# Antibody swaps against a Liquorilactobacillus head-tail connector protein

Target, the head-tail connector protein from Liquorilactobacillus: MAVDTNTMVAELNLDDDEDNTALVASLILDSKSLILDSLGLKDDSTLSGNVLYDRCLKTVVTQFYYDRTLSTGLSAGTMLMLIHLKAQVLPDATN

Starting antibody Fv, numbered sequentially along each chain: VH: QVQLQQPGAEVVKPGASVRLSCKASGYTSTFSIFNWVKQRPGQGLEWIGNISPSYGIANHNEKFKSKATLTADTSSSTAYMQLSSLTSDDSAVYYCARSNRLLGYAEYWGQGTTLTVSS VL: DVQMTQSPASLSVSVGETVTITCRASENLEDLLAWYQQKQGKSPQLLVYAADMLEAGVPSRFSGSGSGTQYSLKINSLQSEDFGSYYCQHMTYGSATFGSGTKLEIK

Every structure and outcome here comes from computation, with no binding measured.

## Heavy Y105→R / light M53→N

Heavy Y105, in CDR-H3, rests against target I83, while light M53, in CDR-L2, grazes target H84 and A87. With both swapped, the mutant is less likely to bind, by the model. No reliable pose emerges, so there are no new contacts to read. Putting two strongly polar side chains near hydrophobic I83 may be the cost. The starting design remains the current lead.

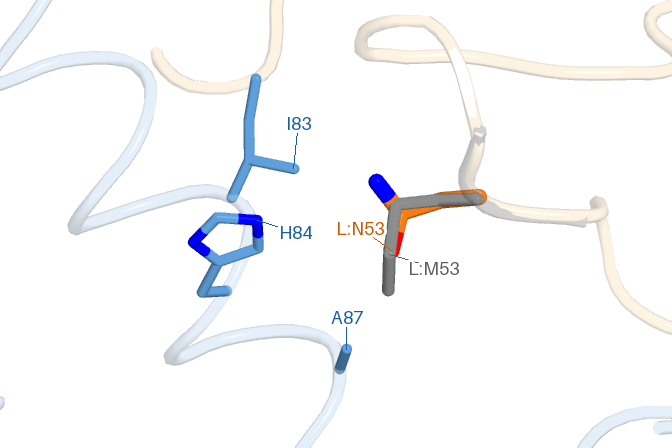
Light M53→N, overlaid on the earlier pose near target I83, H84 and A87, with the old side chain gray, the new one orange and target residues blue. In every panel, a dashed line is a polar contact in that particular model; only those that persist from model to model count as bonds in the text.

## Heavy N100→R / heavy L103→S

In CDR-H3, heavy N100 hydrogen-bonds to target S38, and heavy L103 lies against target L82, I83 and K86. Predicted affinity falls, and the mutant cannot be placed with confidence. Arginine may be too long for the space beside S38, or serine too small and polar to cover the hydrophobic patch. The lead is unchanged.

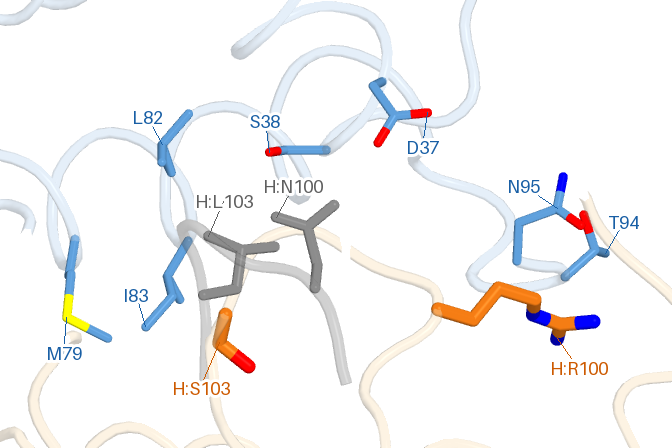
Heavy L103→S and N100→R beside target D37, S38, M79, L82 and I83.

## Heavy L102→R / light L32→R

Heavy L102, in CDR-H3, nestles among target L34, S38, L74 and L82. Light L32, in CDR-L1, covers target A76, M79 and L80. The pair of swaps is predicted to weaken binding and is dropped. The pose is uncertain, but both swaps bring charge into mostly nonpolar surroundings, which probably offer little in return for the lost water.

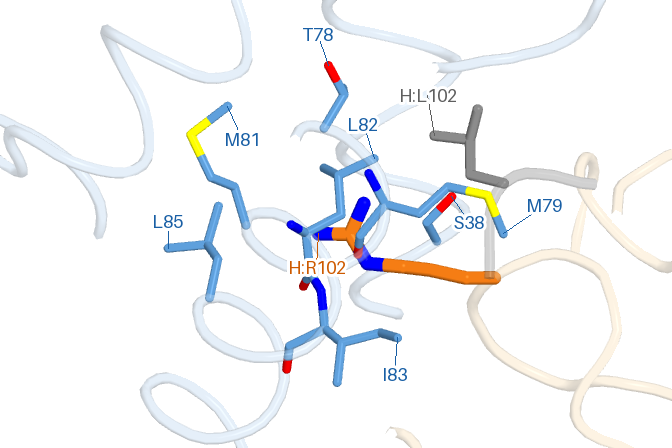
Heavy L102→R, overlaid on the earlier pose near target S38, M79, L82 and I83.

## Heavy F31→Y / light E30→L

Heavy F31, in CDR-H1, contacts target S33, L34 and D37, and light E30, in CDR-L1, touches target A76. The modelled interface deteriorates, leaving no dependable pose. The old contacts do not explain why, since an added hydroxyl looks mild and leucine seems a reasonable neighbour for alanine. Neither swap is kept.

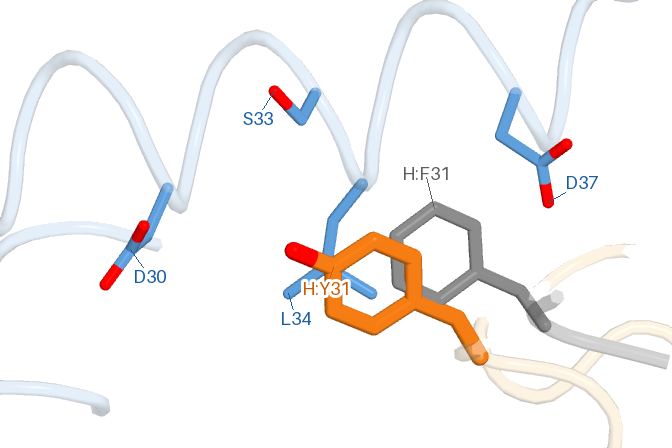
Heavy F31→Y beside target D30, S33, L34 and D37.

## Heavy S29→G / heavy L103→D

Heavy S29, in CDR-H1, hydrogen-bonds to target D37, and heavy L103 covers target L82, I83 and K86. These swaps are expected to hurt, and the model finds no convincing placement. Glycine has no hydroxyl to offer D37. Aspartate might pair with K86, but it would sit poorly against L82 and I83. The starting design stays ahead.

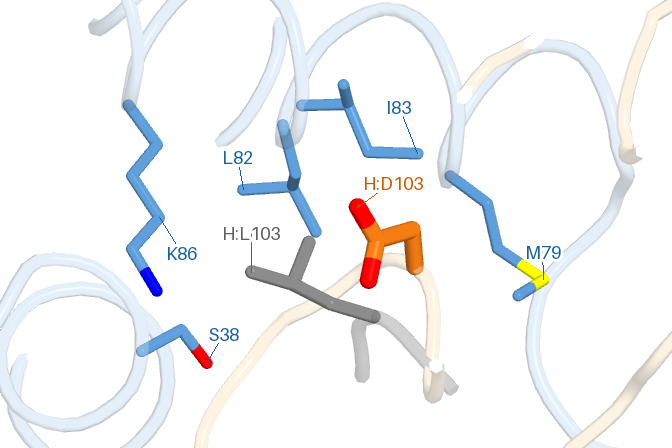
Heavy L103→D, overlaid on the earlier pose near target L82, I83 and K86.

## Light L32→W / light A56→V

Light L32 sits against target A76, M79 and L80, whereas light A56, in CDR-L2, only brushes target A93. By the model, this mutant is less likely to bind, and it is set aside. Its pose is unresolved. Given how peripheral A56 is, the likelier cause is a tryptophan too bulky for the leucine's place.

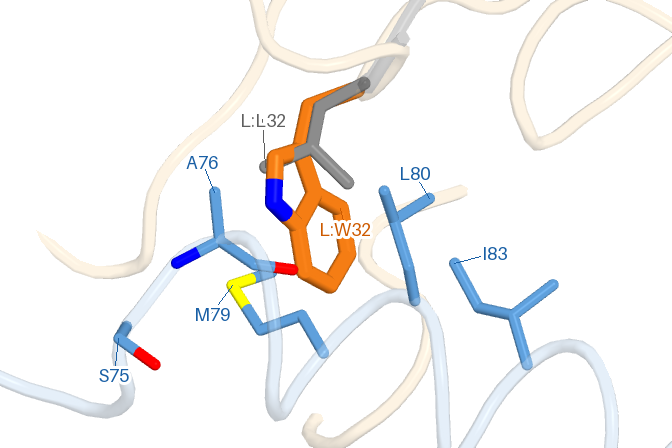
Light L32→W, overlaid on the earlier pose near target A76, M79 and L80.

## Heavy S29→G / heavy Y105→H / light A50→L

Heavy S29 bonds to target D37, while heavy Y105 and light A50, in CDR-L2, both touch target I83. Predicted affinity falls, with no trustworthy pose, so the lead holds. The lost hydroxyl at heavy 29, a more polar ring at heavy 105 or crowding at light 50 could each contribute.

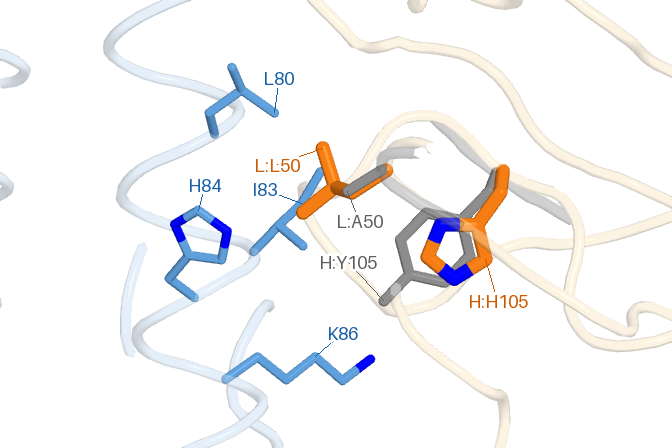
Light A50→L and heavy Y105→H, overlaid on the earlier pose near target L80, I83, H84 and K86.

## Heavy S29→N / light L32→F / light A50→S

The original residues meet target D37 (heavy S29), the target A76, M79 and L80 patch (light L32), and target I83 (light A50). Swapping all three is predicted to weaken binding, and none is retained. The model settles on no clear pose. Arginine, tryptophan and phenylalanine at light 32 have now all accompanied losses, suggesting that leucine's size and shape matter, though none was tested alone.

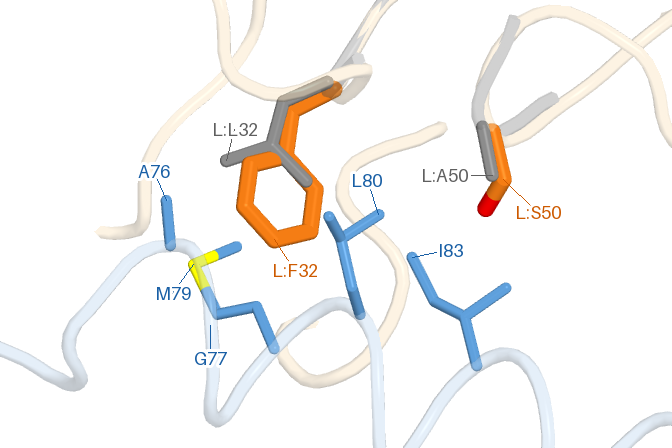
Light L32→F and A50→S, overlaid on the earlier pose near target A76, M79, L80 and I83.

## Heavy L103→M / light M53→Y

Heavy L103 contacts target L82, I83 and K86, and light M53 has only a glancing contact with target H84 and A87. The modelled interface improves, making this mutant the current lead. Heavy M103 keeps the leucine's partners, light Y53 settles against target I83 and A87, and heavy R101 gains contact with target L70. The broad ring plausibly covers more of the helix while methionine preserves the nonpolar fit, although their effects are not separated.

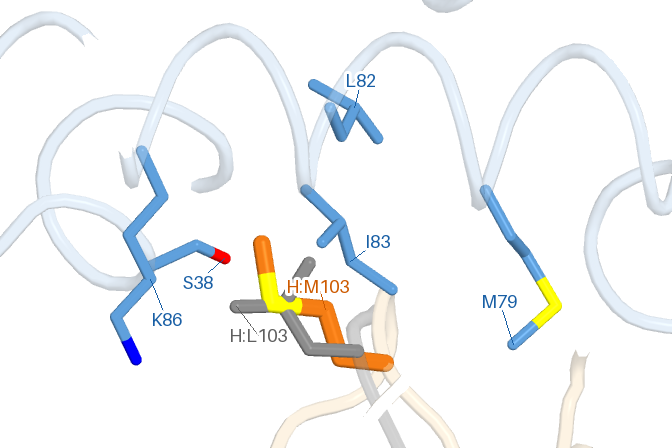
Heavy L103→M beside target S38, M79, L82, I83 and K86.

## Heavy L102→W / light Y49→I

In the current lead, heavy L102 sits among target L34, I35, L74 and L82, and light Y49, a framework residue, touches target I83. Predicted affinity is about unchanged, so the lead stays. Heavy W102 keeps L34 and L74 but trades I35 and L82 for target L70 and G73. Light I49 still reaches I83. Elsewhere, light E55 gains a salt bridge to target K86, while heavy Y55 and R101 lose contacts with the target's T69–L70 loop. Gains and losses seem to cancel.

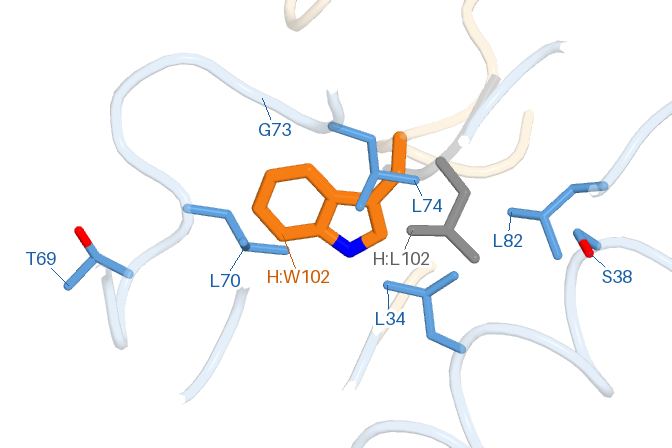
Heavy L102→W beside target L34, L70, G73, L74 and L82.

## Heavy F31→M / light Y93→R

Heavy F31 lies against target S33 and L34, and light Y93, in CDR-L3, against target S71 and G73. The mutant is less likely to bind, by the model, and is not carried forward. Heavy M31 touches target L34 and D37, while light R93 keeps the tyrosine's partners and adds a hydrogen bond to the S71 backbone. These contacts do not explain the decline, and they show that an extra hydrogen bond need not mean a better prediction.

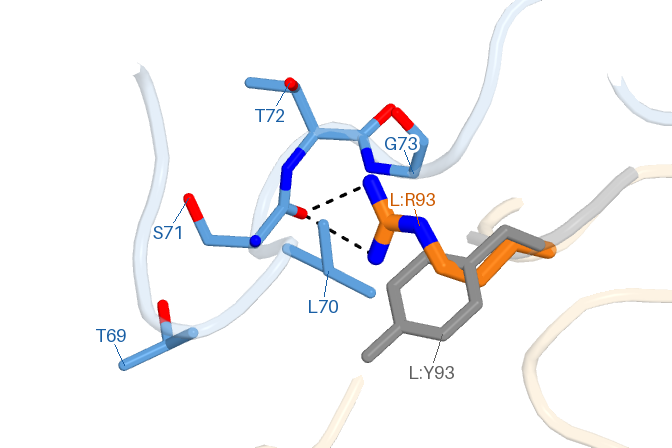
Light Y93→R beside target S71, T72 and G73.

## Heavy N100→S / heavy M103→L

Heavy N100 hydrogen-bonds to target D37 and S38, and heavy M103 touches target L82, I83 and K86. The swaps, one of which restores the starting leucine, are expected to help, and both enter the current lead. Heavy S100 keeps the bond to S38 but not to D37. Heavy L103 meets target S38, L82 and I83, and heavy R101 exchanges its contact with target L70 for L34. A smaller residue at heavy 100 may let the loop sit more snugly.

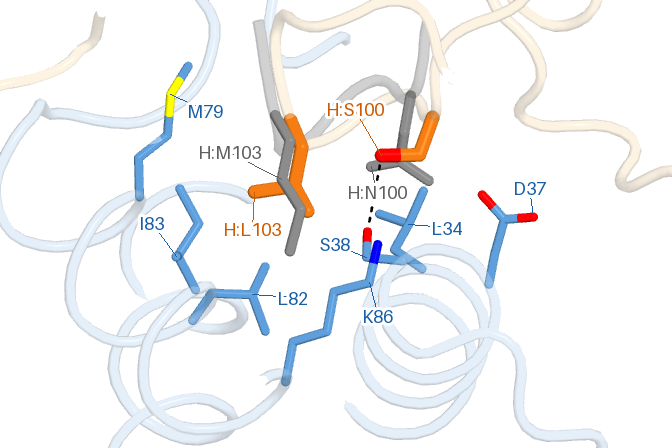
Heavy M103→L and N100→S beside target D37, S38, L82 and I83.

## Heavy F31→R / heavy G104→P

Heavy F31 contacts target S33 and L34, while heavy G104, in CDR-H3, hardly reaches target M79. Predicted affinity rises, and the mutant becomes the current lead. Heavy R31 forms a salt bridge with target D30 and a hydrogen bond with S33 while still touching L34. Heavy P104 presses against target M79. Light Y93 leaves target S71, gaining contact with L74 and M79 and a hydrogen bond to the L74 backbone. Arginine offers D30 a charge that phenylalanine, tyrosine and methionine lack, and proline may stiffen the loop. Either could account for the gain.

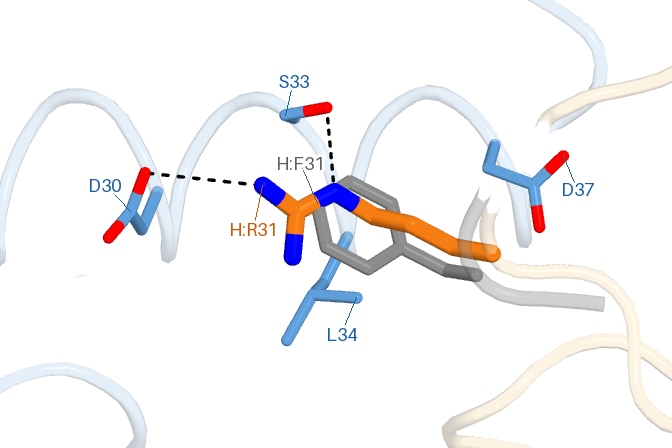
Heavy F31→R beside target D30, S33, L34 and D37.

## Heavy S100→E / light D31→G / light Y53→I

Heavy S100 bonds to target S38, and light D31, in CDR-L1, touches target L80. Light Y53 covers target I83 and A87 and hydrogen-bonds to H84. The modelled interface deteriorates sharply, and the lead is retained. Heavy E100 and light G31 make no stable contact, and light I53 only skims I83 and H84. Heavy R98 also loses its salt bridge to target D37, and heavy L103 its contact with S38. Glutamate may be repelled by D37, while isoleucine lacks tyrosine's reach and hydroxyl.

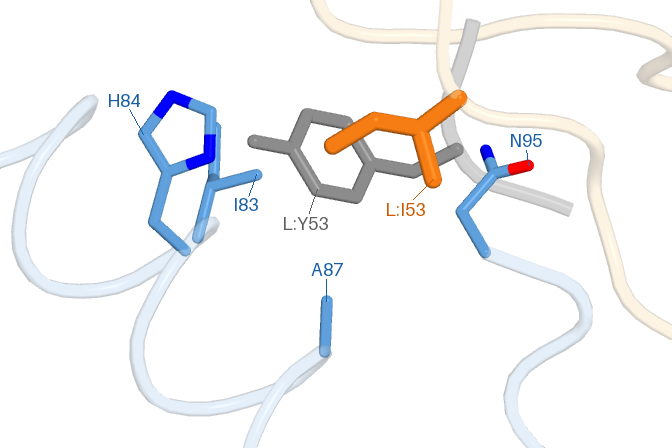
Light Y53→I beside target I83, H84 and A87.

## Heavy I33→V / heavy Y55→F / heavy Y105→L

Heavy I33, in CDR-H1, has no lasting target contact. Heavy Y55, in CDR-H2, grazes target L34, F64 and T69, and heavy Y105 now hydrogen-bonds to target K86. Together the swaps are predicted to strengthen binding, and all are kept. Heavy F55 sits firmly against L34, F64 and T69, heavy V33 stays out of contact, and heavy L105 just brushes K86. Heavy L102 gains target V60, and light Y49 gains target K86. Shedding a hydroxyl may let the ring at heavy 55 settle onto this largely nonpolar patch, though the credit cannot be assigned.

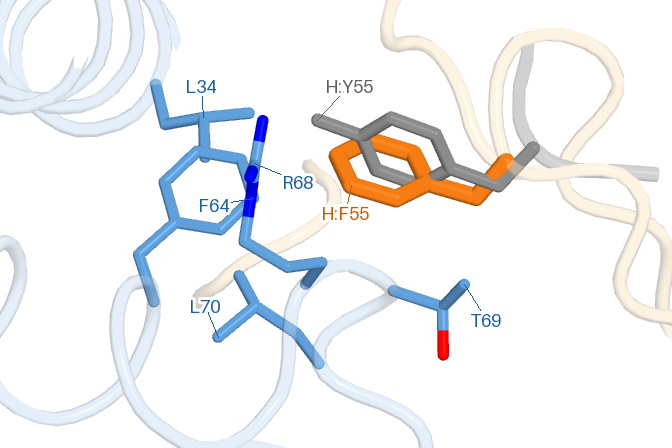
Heavy Y55→F beside target L34, F64 and T69.

## The final design

This last mutant is the best overall, with a confidently modelled interface, and it is predicted to bind far better than the start. It carries heavy F31→R / I33→V / Y55→F / N100→S / G104→P / Y105→L and light M53→Y.

Final sequence: VH: QVQLQQPGAEVVKPGASVRLSCKASGYTSTRSVFNWVKQRPGQGLEWIGNISPSFGIANHNEKFKSKATLTADTSSSTAYMQLSSLTSDDSAVYYCARSSRLLPLAEYWGQGTTLTVSS VL: DVQMTQSPASLSVSVGETVTITCRASENLEDLLAWYQQKQGKSPQLLVYAADYLEAGVPSRFSGSGSGTQYSLKINSLQSEDFGSYYCQHMTYGSATFGSGTKLEIK

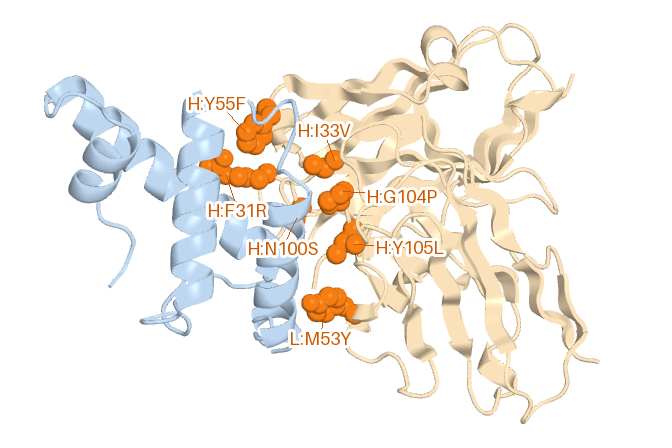
The final complex, with the target pale blue, the binder pale orange and side chains that differ from the start as orange spheres.

## What this target wants

The predictions favor a nonpolar centre. Heavy L102 lies among target L34, I35, V60, L74 and L82, heavy L103 covers L82 and I83, and light L32 covers A76, M79 and L80. Leucine suits all three, with tryptophan apparently tolerated at heavy 102 and methionine at heavy 103. Around them, the best model places heavy P104 on target M79, heavy F55 by F64, light Y93 on L74 and light Y53 along I83, H84 and A87.

At the rim, the predictions favor complementary charges and small hydrogen-bonding groups: heavy R31 for target D30, heavy R98 for D37, heavy E107 for K86 and heavy S100 for S38. Heavy R101 bonds to the target's T69 and L70 backbone.

They disfavor charged or small polar residues in the nonpolar centre, aromatic bulk at light 32, long charged side chains at heavy 100, and replacing heavy S29 or light A50. Every swap was tested in company, so these preferences remain inferences.